The target was an SprT-like protein from Bacilli. Its binding site combined a histidine-rich region of helix, strand and loops with a C-terminal region where hydrophobic side chains and an exposed strand lay among arginines.

Target sequence: MNRFSKEEKQELTDEQLQQLVEAVSATSFGKKFQHKAYFNRRLKTTGGRYHLGSHNIDFNPKVFEIYGENELIKVIKHELCHYHLHIEGKGYQHKDVDFKTLLKQTGGSRYVRPLVEQKPQSYHQYQCEKCQTLILRKRKINTQRFVCGKCRGKLVELSTHK

Starting minibinder, 74 residues: QEFSEEQMEEIREVVEEFADFDPDDPEVRRIIRQELQELGLSEQMIDVVIELLAQGDEVEEIMDIIRTGDIVLR

Structure prediction before any mutation:
């Protein structure tokens, strides 16, 4: 049932997501989804993640926001392949024949469509205090956790380049 | 350690595999480590890869760091 209005596509709730995952599991897999599904805004480029320990699944809200329900369903099918195969003790990794077969049978997508616009990116420049090596990165380095790979000296951000 | 383009592609497949799993899950961390060890990454670089995956970094950025060795964990 695709009764979502334009407004509903922008505001799918965790509860509505849970119901959708349960419906897809029942209709496309013939099996119950018995754990939790929720949105996680911290996901950047991935469409969703299956959690081996808890068996819960989180989803990138941008999948629905950008591409709508049909693309979200393809991501749901992908994560449910991991879920059902893992719980059943079968090959659940992308490289496993069981996963490839089930993904094809259910119509899930191996890869999500792009979720981040390709804009001119600012660059971040760092210099090691010890060896003076220069590092240019597209994303900020957490300098409290990461140090120079050459000499382990402290990294200091210099300026942002475009 | 330098990796051939073929080795880098094998490493990329592993990194892409685990972008779909929670790298804070101890079992996922164990599996990632084992697979990257088999491909020849040092423990130091594996630690970096796992932390970048946990931060949600893009696969391309992770692969660039593997190639260059620009950063390691404190």
């Amino acid at each position: 049932m695709n009764r979502f209005s334009k407004e509903e596509k922008q505001e799918l709730t965790d509860e509505q997501l849970q119901q959708l995952v349960e419906a897809v599991s029942a209709t496309s897999f013939g099996k119950k989804f018995q754990h939790k599904a929720y949105f996680n805004r911290r996901l950047k480029t991935t469409g969703g993640r299956y959690h081996l320990g808890s068996h819960n699944i989180d989803f990138n809200p941008k999948v629905f926001e950008i591409y709508g329900e049909n693309e979200l369903i393809k991501v749901i099918k992908h994560e449910l392949c991991h879920y059902h195969l893992h719980i059943e003790g079968k090959g659940y990794q992308h490289k496993d024949v069981d996963f490839k077969t089930l993904l094809k049978q259910t119509g899930g997508s191996r890869y999500v469509r792009p979720l981040v616009e390709q804009k001119p990116q600012s660059y971040h420049q760092y210099q090691c205090e010890k060896c003076q090596t220069l590092i240019l990165r597209k994303r900020k380095i957490n300098t409290q956790r990461f140090v120079c790979g050459k000499c382990r000296g402290k990294l200091v951000e210099l300026s942002t380049h475009k | 350690q330098e990796f051939s383009e073929e080795q880098m592609e094998e490493i990329r497949e592993v990194v892409e595999e685990f972008a779909d799993f929670d790298p804070d899950d101890p079992e996922v961390r164990r599996i990632i480590r084992q697979e990257l060890q088999e491909l020849g990454l040092s423990e130091q670089m594996i630690d970096v890869v796992i932390e970048l995956l946990a931060q949600g970094d893009e696969v391309e950025e992770i692969m660039d760091i593997i190639r260059t060795g620009d950063i390691v964990l404190r």

All structures and outcomes were computational predictions, untested by experiment. Each step mutated the baseline, the best design so far. Target residues are labelled as such; all others belong to the binder.

## Step 1

The model indicated that F18L, I31V and E61R greatly weakened the interface. No reliable pose emerged. In helix 4, E61 had formed a salt bridge with target R137, so charge reversal plausibly contributed; F18 and I31 had only grazed the target.

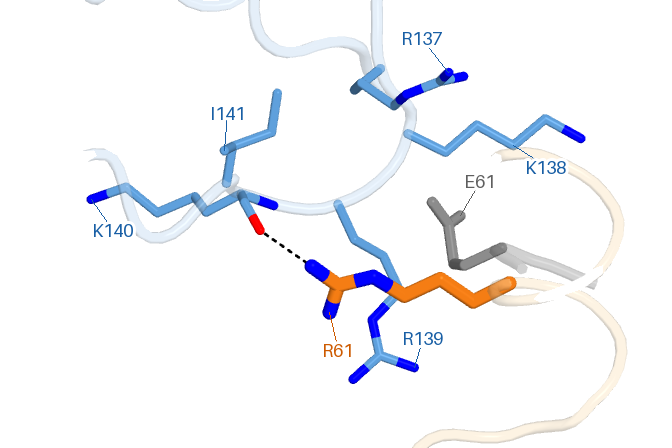
E61R with target R137, K138, R139, K140 and I141 (old side chain gray, new orange, target blue). Dashes in these pictures mark polar contacts in a single prediction; the description keeps to bonds found in a majority of the models.

## Step 2

For F21T and D57R, the prediction was sharply reduced binding. The binder could not be placed confidently. Loop residue F21 had nestled against target Y50, L52, H82 and Y92, a surface threonine was probably too small to cover, although D57R also added positive charge near target R139.

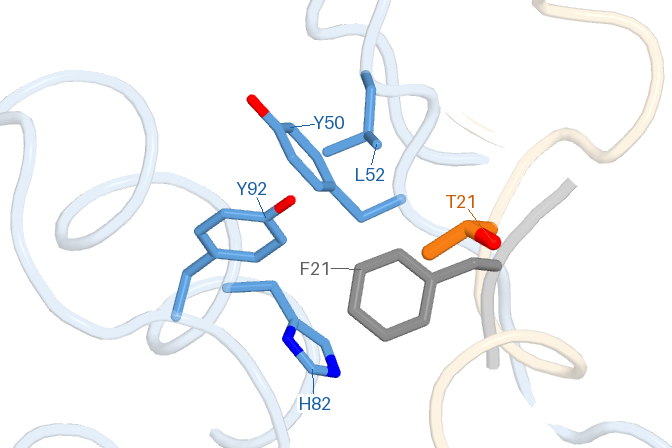
F21T with target Y50, L52, H82 and Y92.

## Step 3

Computed binding with F18A and E58R was essentially unaltered. A18 made no persistent contact, while loop position 58 exchanged packing against target T45 for a hydrogen bond to target Q118. Neither mutation was kept.

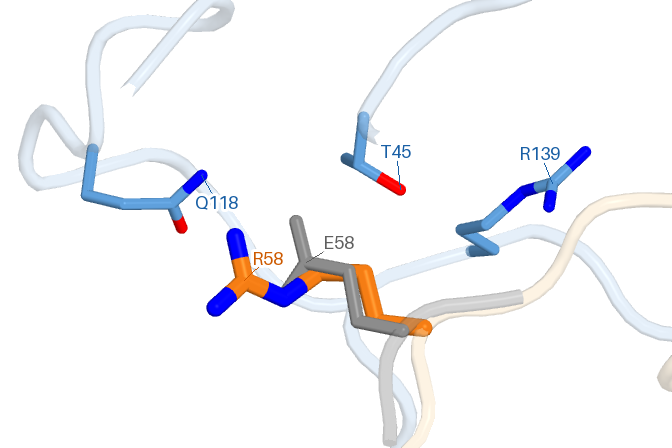
E58R with target T45, Q118 and R139.

## Step 4

In the model, A19E and F21Y strengthened the interface, and both entered the baseline. Y21 preserved the aromatic packing and added a hydrogen bond to target H82, a plausible benefit of its hydroxyl. E19 in helix 1 only brushed the target, but E16 gained a hydrogen bond to target Y111, and D22 a salt bridge to target R49.

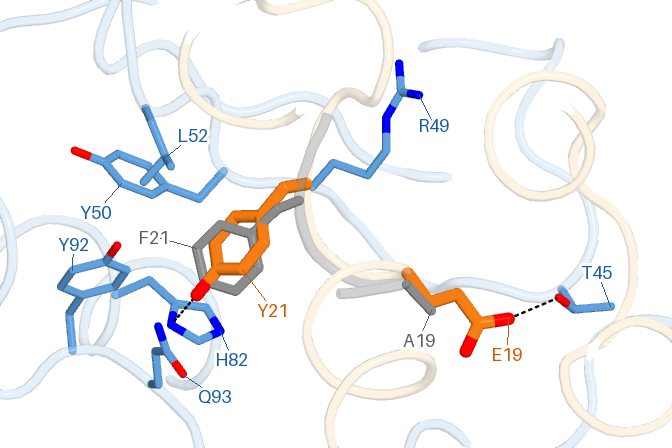
F21Y and A19E with target T45, R49, Y50, L52, H82 and Y92.

## Step 5

D20S, D70N and V72M were predicted to reduce binding. In helix 1, S20 kept its backbone bond to target Y50 but lost hydrogen bonds to target H78 and H94. Loop residue N70 lost the salt bridge to target R137, whereas M72 retained valine's contacts. The missing carboxylates were the likelier causes.

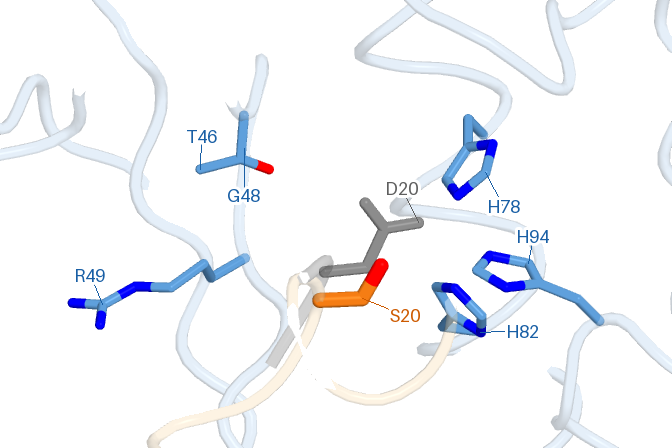
D20S with target H78, H82 and H94.

## Step 6

Calculations for D22L, L52H and V72R gave much weaker binding, without a dependable pose. D22L removed the charge paired with target R49, and L52H put a polar ring where helix 3 had met target F146. Their effects could not be separated from that of V72R.

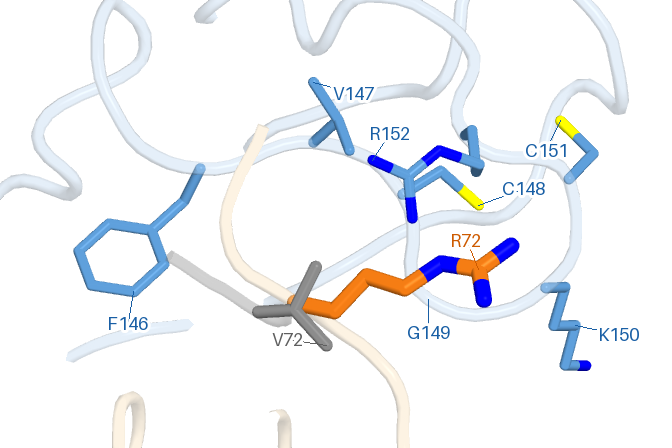
V72R with target V147, G149 and R152.

## Step 7

The modelled interface with E35K, I71M and L73P was far weaker, and the pose uncertain. Strand residues I71 and L73 had both rested against target F146. Proline may have distorted this strand, while K35 in helix 2 may have repelled target K95.

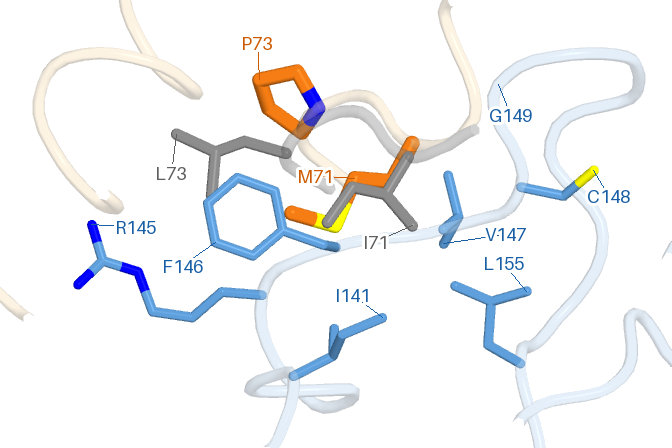
I71M and L73P with target I141, R145, F146 and V147.

## Step 8

For D22N and E35Q, the prediction was reduced binding. Q35 still hydrogen-bonded to target Q93, but loop residue N22 lost the salt bridge to target R49 and scarcely reached target H51, pointing to position 22 as the likelier cause.

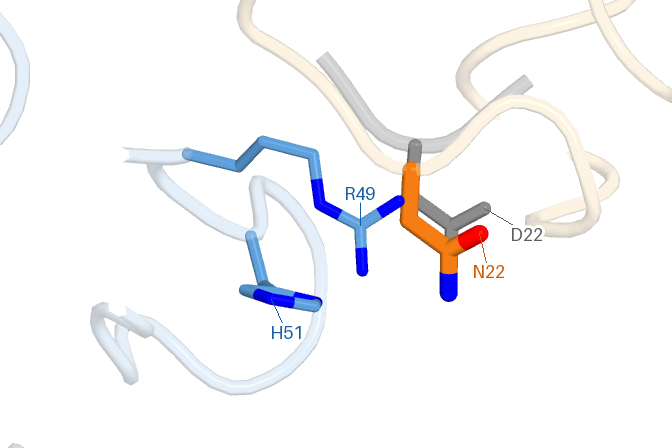
D22N with target R49 and H51.

## Step 9

Computed binding with T68M and L73E was weaker. E73 formed a salt bridge with target R145, and M68 made no lasting contact. Although further salt bridges appeared, D70 lost its own with target R137 and V72 stopped packing against target R152. These mixed changes offered no clear explanation.

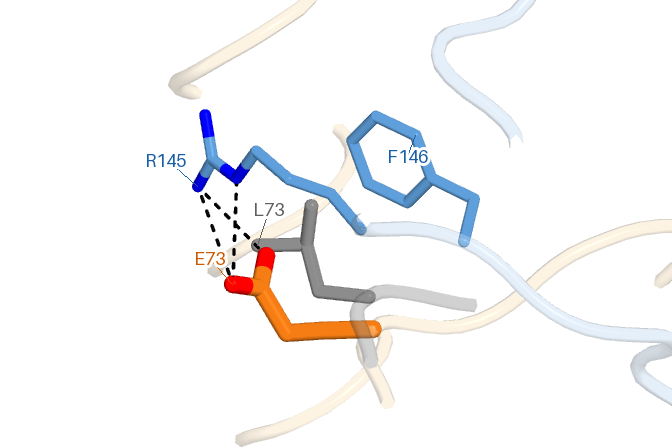
L73E with target R145 and F146.

## Step 10

According to the model, E27P, E61R and D70F severely weakened the interface, leaving no trustworthy pose. E61 and D70 had both paired with target R137, so losing these acids was probably costly. Proline might also have disturbed helix 2.

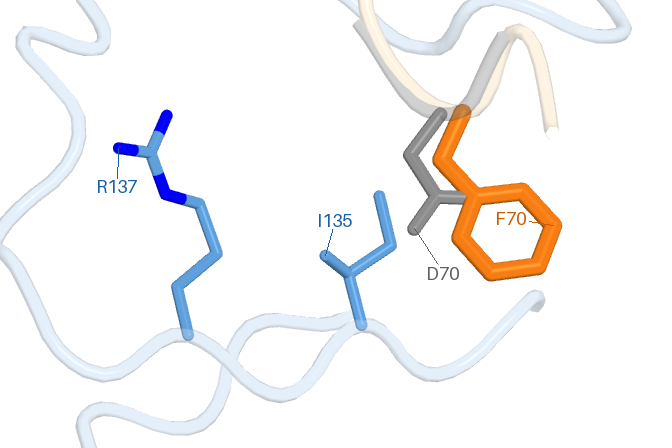
D70F with target I135 and R137.

## Step 11

D25E and I31M were predicted to enhance binding, and both were carried forward. Loop residue E25 lay against target H51 and hydrogen-bonded to the target backbone at L52 instead of G53. In helix 2, M31 packed against target L52 and Y92, which isoleucine had only skimmed. Longer reach may have helped at either position.

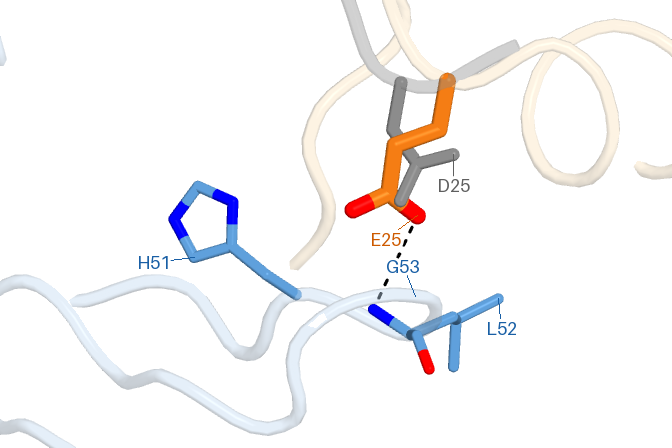
D25E with target H51, L52 and G53.

## Step 12

Calculations for E60S and I71L gave about the same binding, and the baseline stood. Position 60 had no persistent contact in either form. L71 reached target I141 as well as F146, without evident benefit.

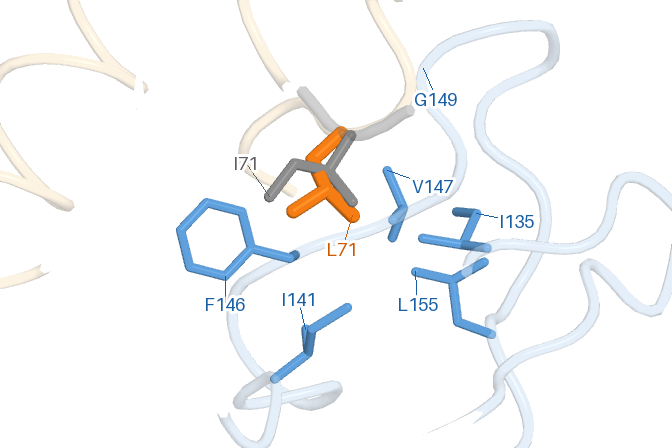
I71L with target I135, I141, F146 and L155.

## Step 13

The model indicated that M31G and Q55G weakened the interface. G31 gave up the packing against target L52 and Y92, while G55 kept its backbone bond to target K44. Glycine may additionally have destabilized helices 2 and 3.

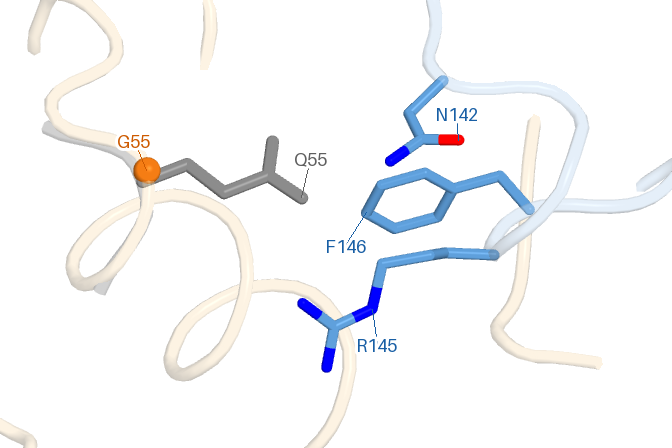
Q55G with target N142, R145 and F146.

## Step 14

For Y21G, E25R and D70L, the prediction was greatly reduced binding. The pose shifted, positions 21 and 25 disengaged, and L70 could not form the salt bridge to target R137. E16 also lost target R110 and Y111. New contacts from E9 and E13 apparently failed to compensate.

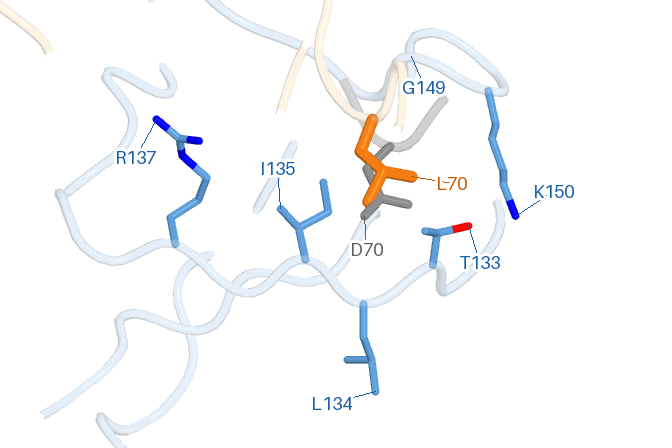
D70L with target I135, R137, G149 and K150.

## Step 15

Computed binding with E17D, Q44M and D70L was much weaker. In helix 1, the shorter D17 lost contact with target Q93 and the bond to the target H94 backbone. It paired with target R110 in place of E16, which also lost target Y111. L70 again lacked the salt bridge, and M44 remained peripheral, suggesting positions 17 and 70 mattered more.

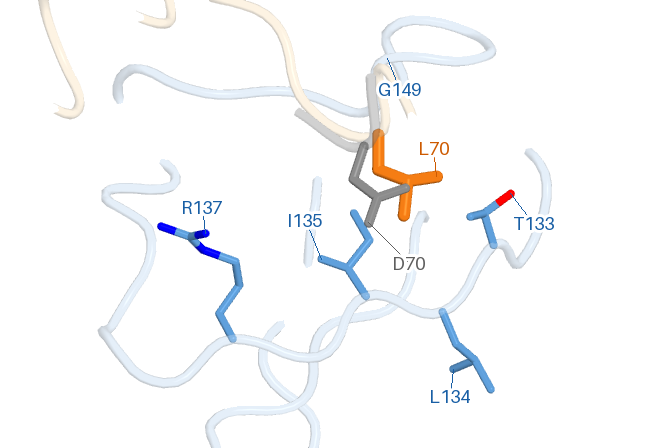
D70L with target I135, R137 and G149.

## Step 16

In the model, E16K, Q44D and G69N greatly weakened the interface. In helix 1, K16 lost glutamate's contacts with target R110 and Y111, plausibly through repulsion by the arginine. A new salt bridge from D44 to target R152 did not rescue the design, and N69 stayed marginal.

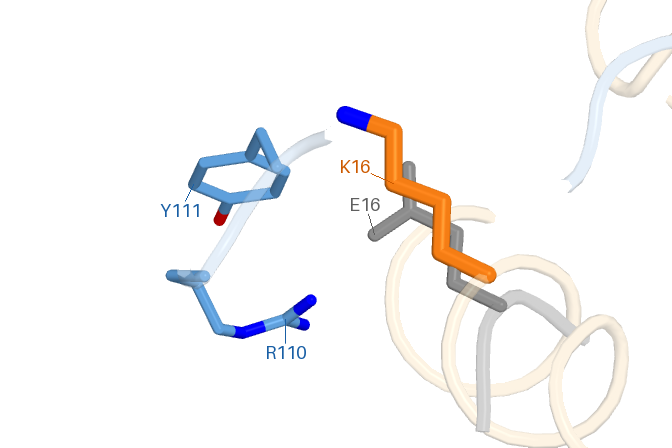
E16K with target R110 and Y111.

## Step 17

E35Q, I71V and V72R were predicted to enhance binding, and all joined the baseline. Q35 traded a salt bridge with target K95 for a hydrogen bond to target Q93, and V71 contacted target I141 alongside F146. R72 kept the strand pairing with target V147 and added a bond to the target G149 backbone, perhaps offsetting its proximity to the like-charged target R152. The earlier setbacks involving E35Q and V72R thus probably reflected their accompanying mutations or background.

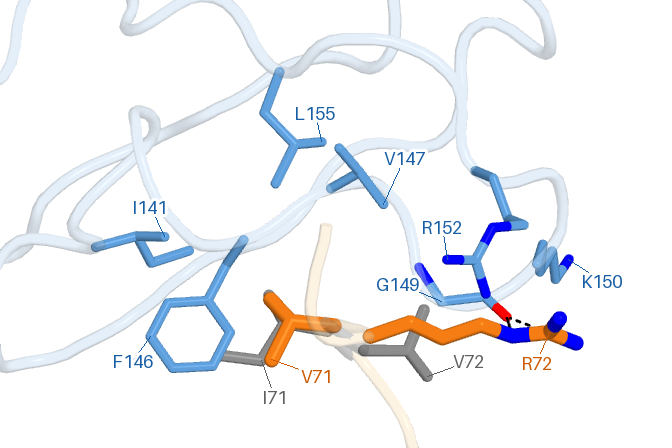
V72R and I71V with target I141, F146, V147, G149 and R152.

## Step 18

Calculations for E58Y and T68M gave essentially unchanged binding, and neither was retained. Y58 spread across target T45, V116, Q118 and R139, while M68 made no stable contact. Losing the salt bridges from E58 to target R139 and from D64 to target R137 may have cancelled the gain.

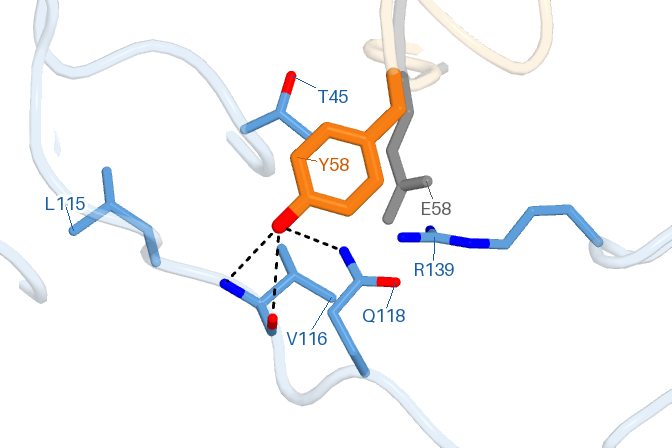
E58Y with target T45, V116, Q118 and R139.

## Step 19

The modelled interface with D22E and E27H was far weaker. E22 kept the salt bridge to target R49 but approached target D58, suggesting repulsion. In helix 2, H27 lost the packing against target L52, and backbone bonds from E19 and Q55 also disappeared.

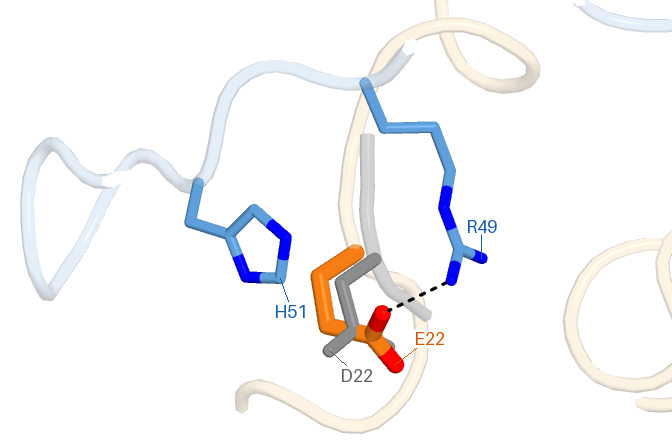
D22E with target R49 and H51.

## Final design

The best design came from step 17 and carried A19E, F21Y, D25E, I31M, E35Q, I71V and V72R. Its interface was confidently modelled, and its predicted binding far surpassed that of the start.

Final sequence: QEFSEEQMEEIREVVEEFEDYDPDEPEVRRMIRQQLQELGLSEQMIDVVIELLAQGDEVEEIMDIIRTGDVRLR

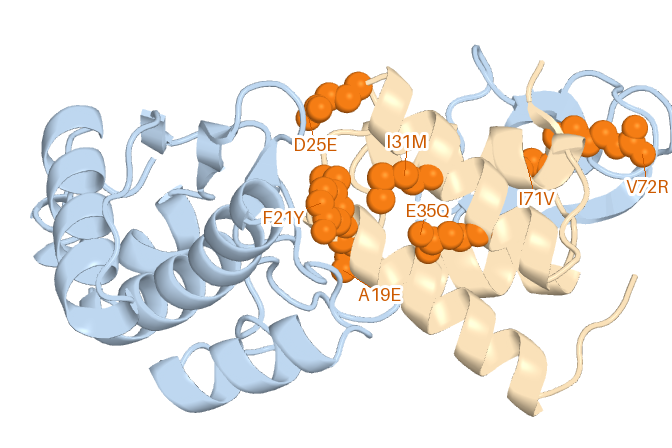
The final complex, with the target pale blue, the binder pale orange and mutated side chains as orange spheres.

## What the predictions favored

Because mutations came in groups, individual preferences remained inferences. In the histidine-rich region, the predictions favored an aromatic residue at 21, preferably tyrosine, amid acids of suitable length: E16 facing target R110 and Y111, E17 and D20 engaging target H94, D22 pairing with target R49, and E25 reaching target H51. A sizeable hydrophobic residue at 31 also appeared useful.

In the C-terminal region, they favored hydrophobic side chains at 48, 52, 71 and 73 around target F146, acids at 61, 64 and 70 around target R137, and backbone pairing from 70, 72 and 74 to target G149, V147 and R145. Positions 18, 58 and 60 tolerated the substitutions in steps 3, 12 and 18. The predictions argued against shrinking position 21, neutralizing or reversing the key acids, changing their length at 17 or 22, and placing proline in the strand or glycine in the helices.